# Editing an antibody against an HxlR-type helix-turn-helix protein

The target is an HTH hxlR-type domain-containing protein from Bacteroidota, possibly a single domain of it: MRHTYHDIECCAAKVALDQISGKWKPIIIFHLSAGPRRFSELWREIPRVSKKVMLEQLRQLEAATLVERTVHNGFPPEVTYHLSGKGQQLAPILQQLEQWALTHIEGVVQIS

The starting binder is an antibody Fv: VH: QVQLVQSGAEVKKPGASVKVSCKASGYSLTYSRLSWVRQAPGQGLEWMGVIYSSGSANYAQKLQGRVTMTTDTSTSTAYMELRSLRSDDTAVYYCARRLFLGMDVWGQGTTVTVSS VL: DIQMTQSPSSLSASVGDRVTITCRASEDIYYNLSWYQQKPGKAPKLLIYAADNLQTGVPSRFSGSGSGTDFTLTISSLQPEDFATYYCQQGWSGITFGQGTKLEIK

Structure prediction before any mutation:
């Protein structure tokens, strides 16, 4: 008899990490945790990411419902990105993860 | 033990510049961001800006053009320079480690007095 | 800029009292609200982040609540070491602090 899929794979934490994994997504979430950004402001804050890569990352974060975009009326139209309610709830969890890393990960911890 | 240790008190004349240092120990500046916050005598806290680990910075709008924030990761030291000083820049200047939401570690403060 | 208004500006209370300090934002800041304690001559100390998350090492008598525009810091049983000034801080659009609440213990 075949066991169910839950016996093969841990866990909801892995599903959550998959949504935010990679070089850029945690960094984007960090900057958006401090409020809405126009694309150009966000891009300036995150040097060395290409425009193409950052647009792809933002689309993936939108698809995960972690980030939302707002189009403001005017000429030219202004587009801003912000954390969704779901994304806002993730931010304090990421703060705890960051504190853990600053305490425990070799090379992040600096012994004075 | 994580610490932020700031440079000593400064007395300056109007029109001068001040550069306050903030040395981190117990963690690497490469993996965090620092905010600068000041407090005028008898007043509340005023955010000045943030320097990210990438070297980019965002400044409070009222200070745009007068403030520069930098880091030197080789010495684990951040700097805040405020130019064209005025008497209302007299304050205690703090550096603080910025996490996703809050500032969890603060320097001891640097008193800057601007007087003629 | 988002304005943060704290109430009251000052208060006196006795050891053991339950103390409530409020903070109101001029616009929606969702949960992006932190609370700090500052004692005379000292740097601020983070108490609460994201409205209701207790910072590591902060006593459990401190709690936060609220969302949107209205937030509350509660000290459930006031201790002598809680004499301080308390600040709220929004981080949704820039960073803005409230004007502070001075807590005096009788």
């Amino acid at each position: 008899m075949r066991h169910t899929y839950h016996d093969i794979e841990c866990c909801a934490a892995k599903v959550a990490l998959d949504q935010i994994s990679g070089k850029w997504k945690p960094i984007i979430i960090f900057h958006l945790s401090a409020g809405p950004r126009r694309f150009s402001e966000l891009w300036r804050e995150i040097p060395r990411v290409s425009k193409k890569v950052m647009l792809e990352q933002l689309r993936q974060l939108e698809a995960a419902t972690l980030v939302e975009r707002t189009v403001h009326n005017g000429f030219p139209p202004e587009v801003t990105y912000h954390l969704s309610g779901k994304g806002q709830q993730l931010a304090p969890i990421l703060q705890q993860l960051e504190q853990w890393a600053l305490t425990h990960i070799e090379g992040v911890v600096q012994i004075s | 033990q994580v610490q932020l240790v700031q440079s000593g008190a400064e007395v300056k004349k109007p029109g001068a510049s001040v550069k306050v240092s903030c040395k981190a120990s117990g963690y690497s500046l490469t993996y965090s961001r620092l905010s600068w916050v000041r407090q005028a005598p008898g007043q509340g806290l005023e955010w000045m800006g943030v320097i990210y680990s990438s070297g980019s910075a965002n400044y409070a709008q009222k200070l745009q053009g007068r403030v520069t924030m930098t880091t030197d990761t080789s010495t684990s030291t951040a700097y805040m320079e405020l130019r064209s000083l005025r008497s209302d820049d007299t304050a205690v200047y703090y550096c603080a480690r910025r996490l996703f939401l809050g500032m969890d570690v603060w320097g001891q403060g640097t008193t800057v007095t601007v007087s003629s | 800029d988002i304005q943060m208004t704290q109430s009251p500006s000052s208060l006196s209370a006795s050891v053991g009292d339950r103390v409530t300090i409020t903070c109101r934002a001029s616009e929606d800041i969702y949960y992006n609200l932190s609370w700090y304690q500052q004692k005379p001559g000292k740097a601020p100390k983070l108490l609460i982040y994201a409205a209701d998350n207790l910072q590591t090492g902060v006593p459990s008598r401190f709690s936060g609540s609220g969302s949107g525009t209205d937030f509350t810091l509660t000290i459930s049983s006031l201790q002598p070491e809680d004499f301080a000034t308390y600040y709220c801080q929004q981080g949704w659009s820039g960073i803005t602090f409230g004007q502070g609440t001075k807590l005096e213990i009788k």

Residues are numbered sequentially along each chain, not by an antibody scheme. Binder residues carry the label VH or VL, and all others belong to the target. The structures and effects described here are computed predictions, plausible but untested by experiment.

The site is mostly helical. One stretch supplies I29, F30, H31 and S33, another runs from Q88 to Q99, and the binder's CDR-H3 reaches both. CDR-H2 lies against R44, E45 and P47, while CDR-H1 meets the loop at V108. VL covers P92, Q96 and the loop at G35 and P36.

Each step edits the parent sequence, meaning the best design up to that point.

## 1. VH L101F

In CDR-H3, VH L101 rests against A91 and P92, and its backbone hydrogen-bonds to Q95. Replacing it with phenylalanine is predicted to improve binding, and the edit enters the parent sequence.

The new residue keeps those contacts and also leans on Q95, while neighbouring VH F100 gains A91. A broader nonpolar face probably covers this helix better, enough to offset losses elsewhere, including the backbone hydrogen bond from VH G102 to Q95.

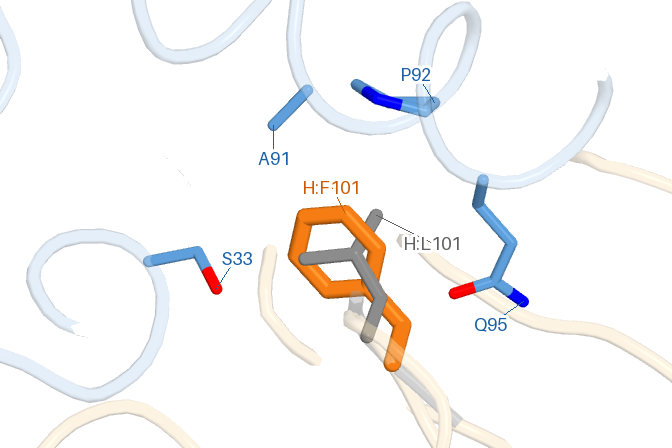
VH L101F, with the old side chain in gray, the new one in orange, and target S33, A91, P92 and Q95 in blue. The close-ups each come from a single predicted structure, whose polar contacts are dashed; a bond that most other predictions lack is treated as absent in the text.

## 2. VH N58R

VH N58 in CDR-H2 hydrogen-bonds to R44 and E45. With arginine here, the modelled interaction gets weaker, so the parent sequence stands.

Those bonds disappear, and VL W92 loses contact with G35 and P36. Arginine might seem a natural partner for E45, but it ends up near the positively charged R37. Repulsion probably adds to the cost of the lost bonds.

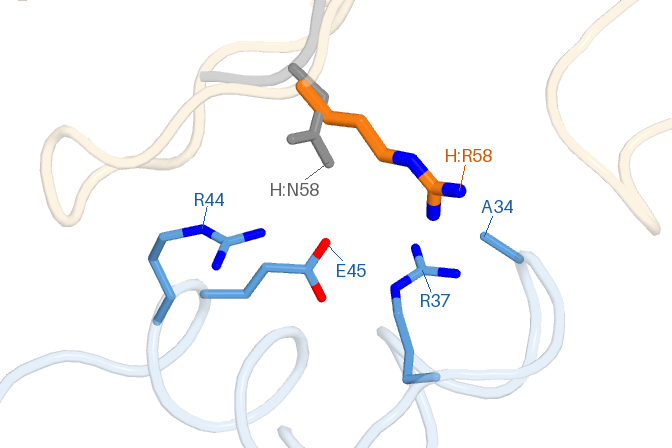
VH N58R with target A34, R37, R44 and E45.

## 3. VH N58M

The same asparagine, partner to R44 and E45, now becomes an uncharged methionine. The predicted effect is negative, and the edit is dropped.

Methionine only grazes R37 and E45 and does not replace the hydrogen bonds. Since a neutral substitute also falls short, charge is unlikely to be the whole story. Losing a short, well-placed polar group would explain both results.

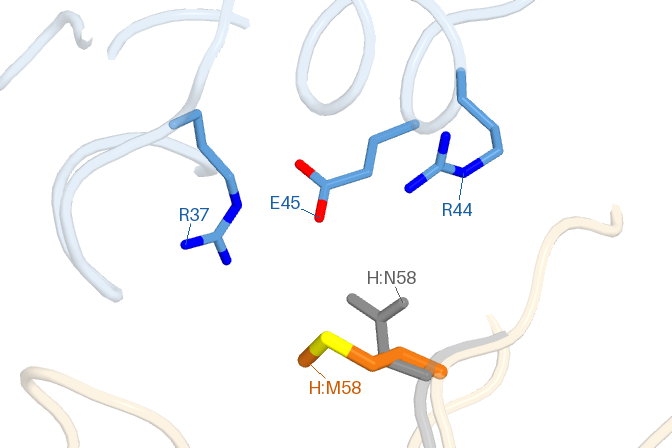
VH N58M beside target R37, R44 and E45.

## 4. VH F100H

VH F100 nestles among I29, F30, A91, L94 and Q95, with a backbone hydrogen bond to Q95. Histidine in its place is predicted to impair binding severely, and phenylalanine stays.

The variant cannot be placed reliably on the target, so its contacts are unknown. The likely problem is that a smaller, more polar ring fills this largely hydrophobic space poorly and needs hydrogen-bond partners when buried.

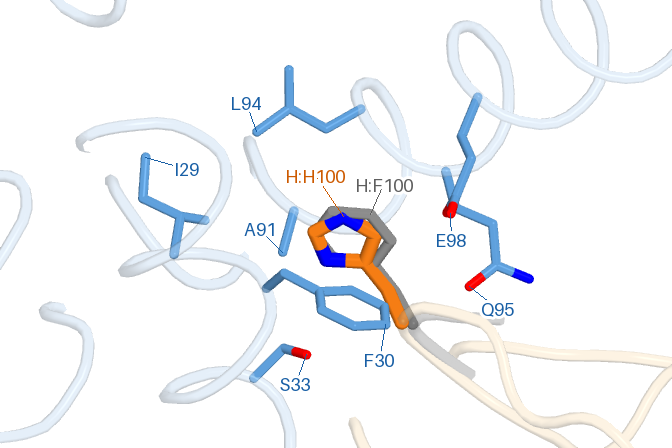
VH F100H among target residues including I29, F30, A91, L94 and Q95.

## 5. VL A50V

VL A50 in CDR-L2 sits against P92, and this edit enlarges it to valine. The modelled interaction gets weaker, so alanine remains.

Valine touches the same proline and gains no other partner. The contacts do not explain the decline, although a branched side chain may be awkward where a methyl group already reaches the target.

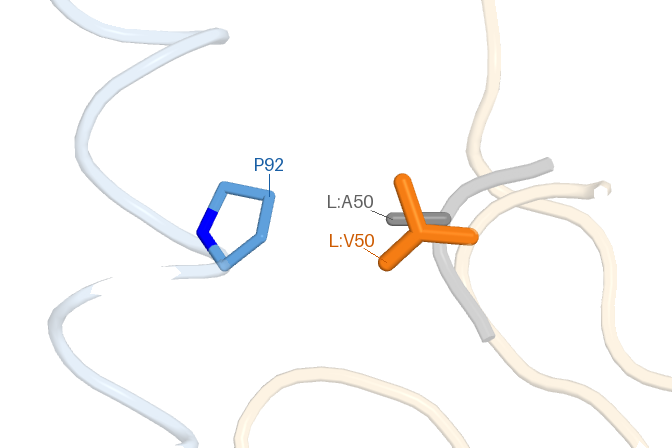
VL A50V next to target P92.

## 6. VH L99Q

VH L99 lies along Q95 and Q99, and here it becomes a glutamine itself. The predicted effect is strongly negative, and the parent sequence is unchanged.

No dependable bound structure emerges. Glutamines have polar tips, but their carbon stems offer a surface for leucine to cover. An amide may give up that nonpolar contact without finding hydrogen bonds to compensate.

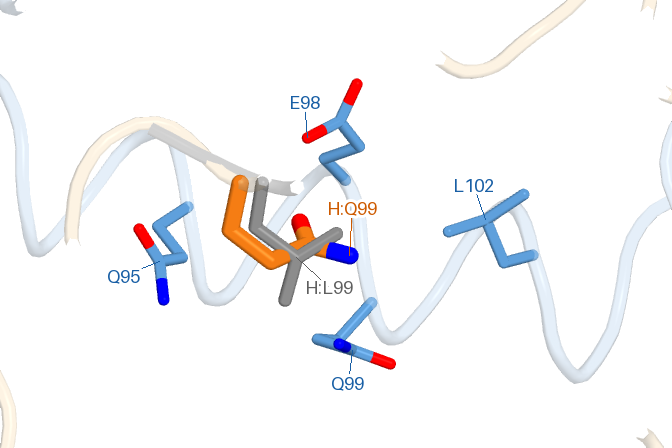
VH L99Q with target Q95, E98, Q99 and L102.

## 7. VH S54W

This step puts tryptophan in place of VH S54, a small CDR-H2 residue touching P47. The edit is predicted to impair binding and is not kept.

Tryptophan reaches H31 and E45 as well as P47. However, VH S56 loses its hydrogen bond to the R44 backbone, and VH N58 loses its bond to E45. The bulky ring seems to disturb polar contacts worth more than the surface it adds.

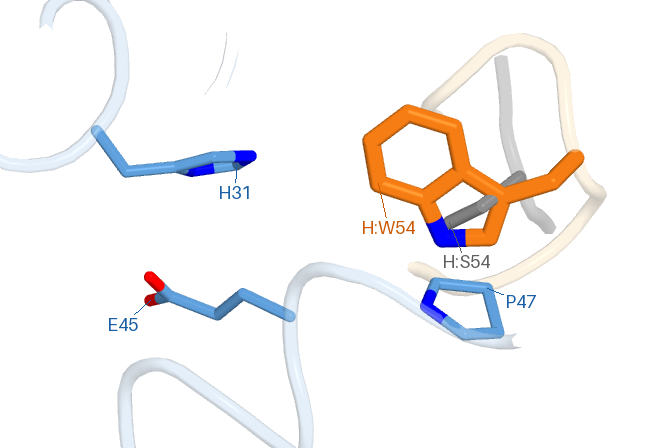
VH S54W near target H31, E45 and P47.

## 8. VH Y27L, VH N58G and VH L99I

Before these edits, VH Y27 lightly brushes L102, V108, V109 and Q110, VH N58 bonds to R44 and E45, and VH L99 contacts Q95 and Q99. With all three replaced, the modelled interaction gets much weaker, and none is carried forward.

The binder's position becomes too uncertain to read contacts from. Glycine removes the side chain that bonded to the target, and isoleucine branches closer to the backbone than leucine. Either could matter, as could the lost tyrosine, but the blame cannot be assigned to one edit.

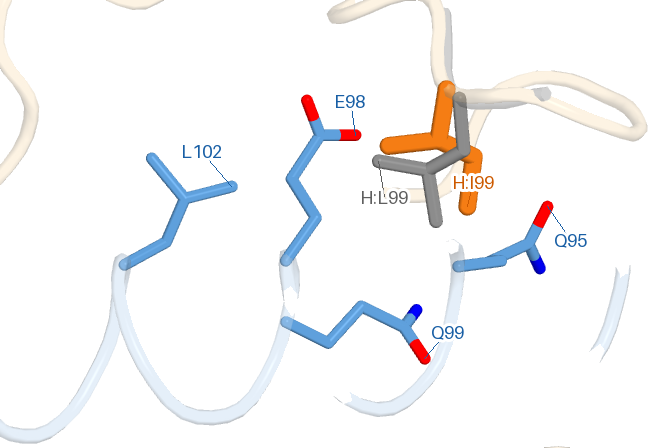
VH L99I with target Q95, E98, Q99 and L102.

## 9. VH Y31E

In CDR-H1, the ring of VH Y31 leans on V108. Exchanging it for glutamate has a negative predicted effect, so tyrosine is retained.

Glutamate loses V108 and makes only glancing contact with Q110. A charged side chain is probably a poor substitute for an aromatic surface over valine, especially with no salt bridge gained.

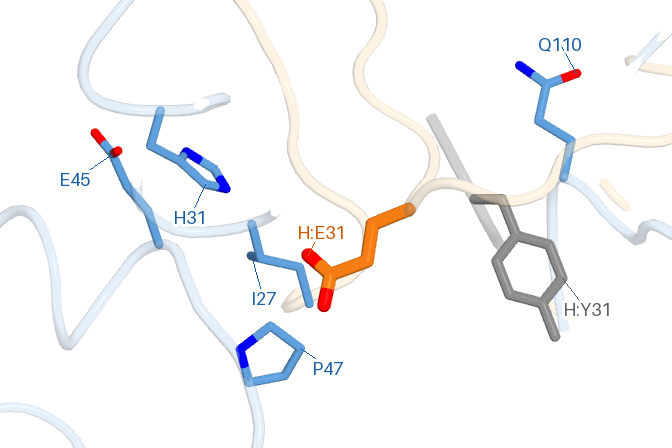
VH Y31E, with the old binder overlaid on the new pose, and target I27, H31, E45, P47 and Q110.

## 10. VL G91R

VL G91 in CDR-L3 is just within reach of S33 and A34. Giving it an arginine side chain is predicted to impair binding, and the parent sequence keeps glycine.

Locally, arginine looks productive: it hydrogen-bonds to S33 and to the backbone of F30 and S33, and presses against S33 and A34. VH L99 also gains E98. Yet the bonds from VH S56 to R44 and VH N58 to E45 vanish, as does the ring contact of VH F101 with Q95. Making room for arginine may shift the whole binder.

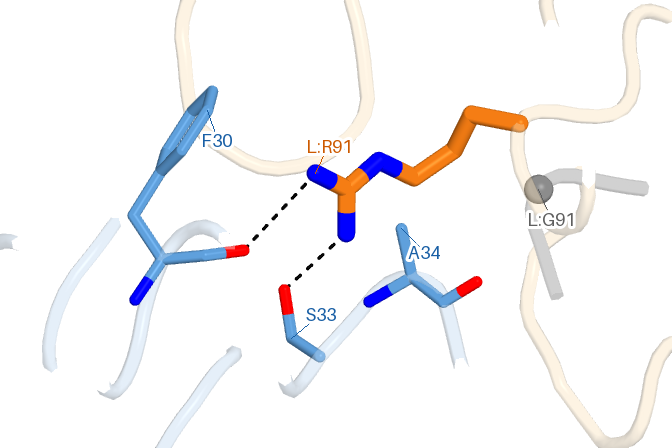
VL G91R beside target F30, S33 and A34.

## 11. VH R98Q

In the parent sequence, VH R98 of CDR-H3 only skims A34. When it becomes glutamine, the modelled interaction gets stronger, and the edit is carried forward.

Glutamine has no consistent target contact, and VH F100 loses A91, so the contacts do not account for the gain. One possibility is that the edit removes a bulky charge that had no acidic partner on the target.

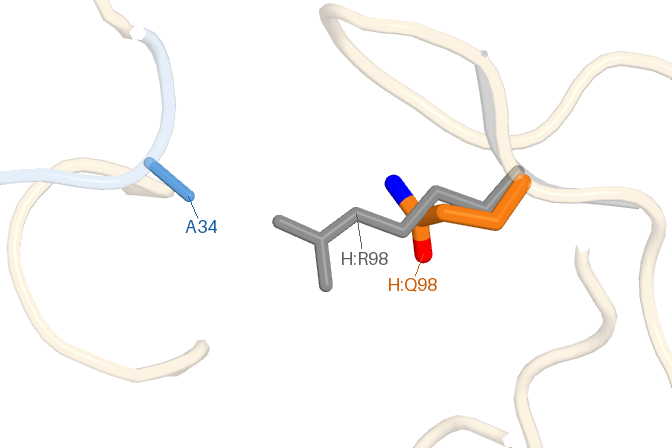
VH R98Q with target A34.

## 12. VL N53Y

VL N53 in CDR-L2 makes faint contact with P92 and Q96. Tyrosine here leaves predicted binding about the same, so the parent sequence does not change.

The ring settles against both residues, while VH Y52 gains E45 and VH F100 regains A91. These additions bring no clear benefit, a reminder that more contact need not mean a better design.

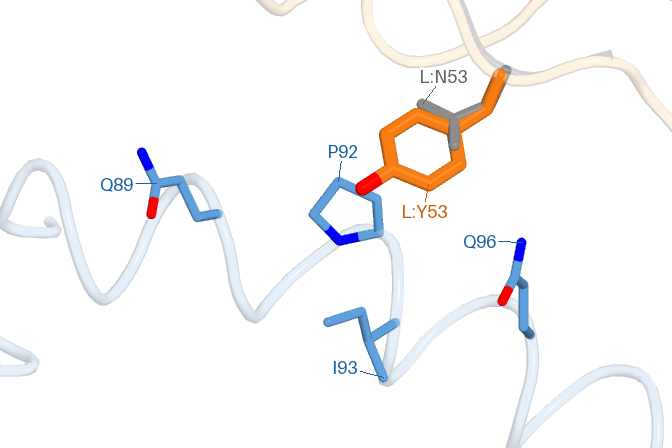
VL N53Y with target Q89, P92, I93 and Q96.

## 13. VL Y31G, VL D52S and VL N53Y

VL Y31 lies against Q88 and P92 and hydrogen-bonds to the Q88 backbone. VL D52 has no lasting target contact, and VL N53 brushes P92 and Q96. The predicted effect of editing them together is positive, and all three edits join the parent sequence.

Neither the glycine nor the serine engages the target steadily. VL Y53 rests on P92, and VL Y30 loses Q88. Because VL N53Y alone was neutral, the gain probably involves one or both of the other edits, perhaps in combination with it. Removing one tyrosine near P92 might let another fit better, but the contacts do not settle this.

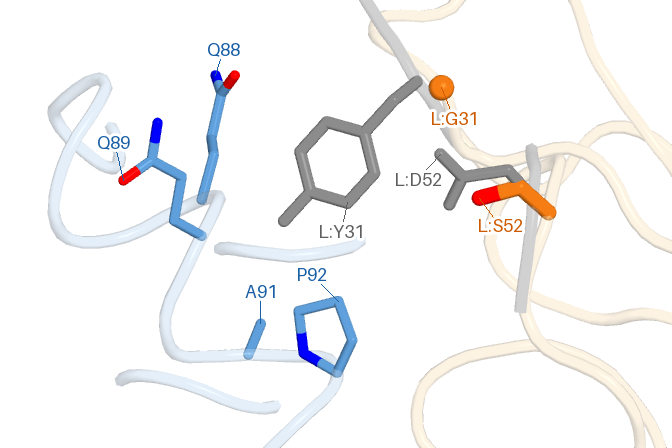
VL Y31G and VL D52S with target Q88, Q89, A91 and P92.

## 14. VL I95A

VL I95 in CDR-L3 has no regular partner on the target. Trimming it to alanine makes little difference to the modelled interaction, and isoleucine stays.

Alanine is likewise out of contact, although VH F100 picks up E98. Side-chain size at this position appears to matter little to the interface, at least over this range.

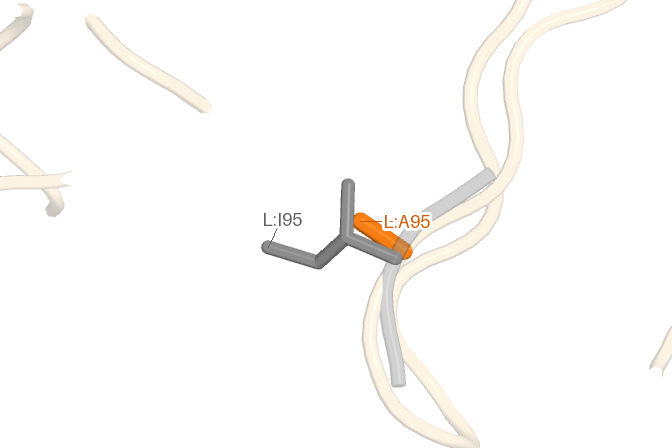
VL I95A, with no target residue near enough to be shown.

## 15. VL S93N

VL S93, also in CDR-L3, lightly touches A34 and here becomes asparagine. The predicted effect is roughly neutral, and the edit is not adopted.

Asparagine makes the same marginal contact, and VL Y30 recovers Q88. One small polar residue seems to serve about as well as the other.

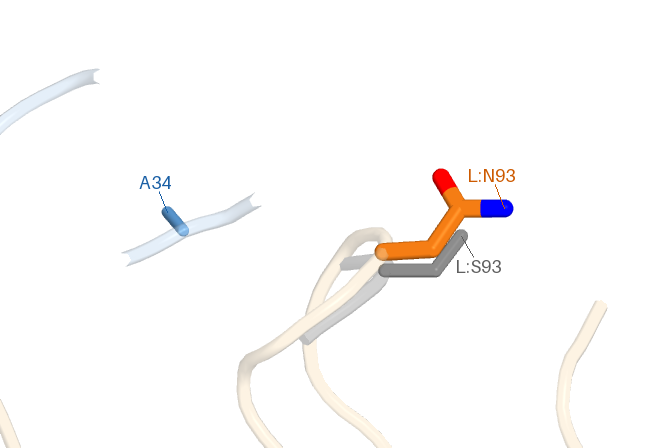
VL S93N near target A34.

## 16. VH S28R, VH F100Y and VL Y53F

VH S28 forms a backbone-to-backbone hydrogen bond with V108. VH F100 sits among I29, F30, A91, L94 and Q95, and VL Y53 covers P92. Together, the edits are predicted to impair binding, so the parent sequence stands.

VH R28 keeps the V108 bond and adds one to the G107 backbone, while VL F53 still covers P92. VH Y100 bonds to the P26 backbone and trades contact with A91 for E98. Elsewhere, VL Y30 gains Q88 and VH R97 loses L102. Burying a hydroxyl may cost more than its new bond repays, but this step cannot separate that effect from the other edits.

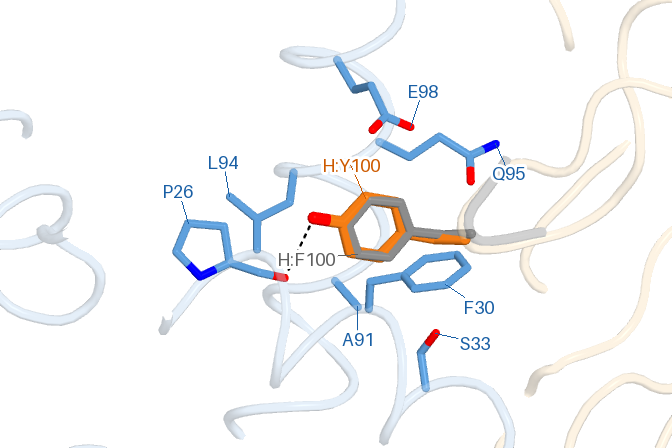
VH F100Y among target residues including P26, F30, A91, L94 and E98.

## The resulting design

The best design comes from step 13 and carries VH R98Q, VH L101F, VL Y31G, VL D52S and VL N53Y. Its interface is modelled with confidence, and its predicted binding is far better than that of the starting Fv.

Its sequence is: VH: QVQLVQSGAEVKKPGASVKVSCKASGYSLTYSRLSWVRQAPGQGLEWMGVIYSSGSANYAQKLQGRVTMTTDTSTSTAYMELRSLRSDDTAVYYCARQLFFGMDVWGQGTTVTVSS VL: DIQMTQSPSSLSASVGDRVTITCRASEDIYGNLSWYQQKPGKAPKLLIYAASYLQTGVPSRFSGSGSGTDFTLTISSLQPEDFATYYCQQGWSGITFGQGTKLEIK

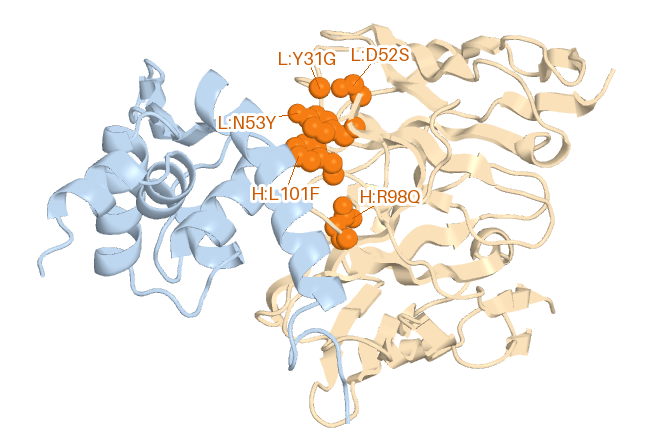
The whole final complex, with the target in pale blue, the binder in pale orange, and side chains that differ from the start as orange spheres.

## What this target wants from a binder

The predictions favor a hydrophobic CDR-H3 at the centre: leucine at VH 99 along Q95 and Q99, phenylalanine at VH 100 against I29, F30 and L94, and phenylalanine at VH 101 over A91 and P92. Backbone hydrogen bonds tie this loop to Q95. More polar residues at VH 99 or VH 100 are the most damaging single edits tried.

Around that centre, the predictions favor short polar side chains at VH S56 and VH N58, facing R44 and E45, and an aromatic VH Y31 on V108. The salt bridge from VH R33 to E98 is present in both the starting and final models, as are the hydrogen bonds from VL N32, VL Y49 and VL Q55, though no edit tests them. Glutamine is preferred to arginine at VH 98, and VL G31, VL S52 and VL Y53 are supported as a set.

Finally, the predictions favor keeping VH S54, VL A50 and VL G91 small. Avoid bulk that gains local contacts while breaking the hydrogen bonds to R44 and E45.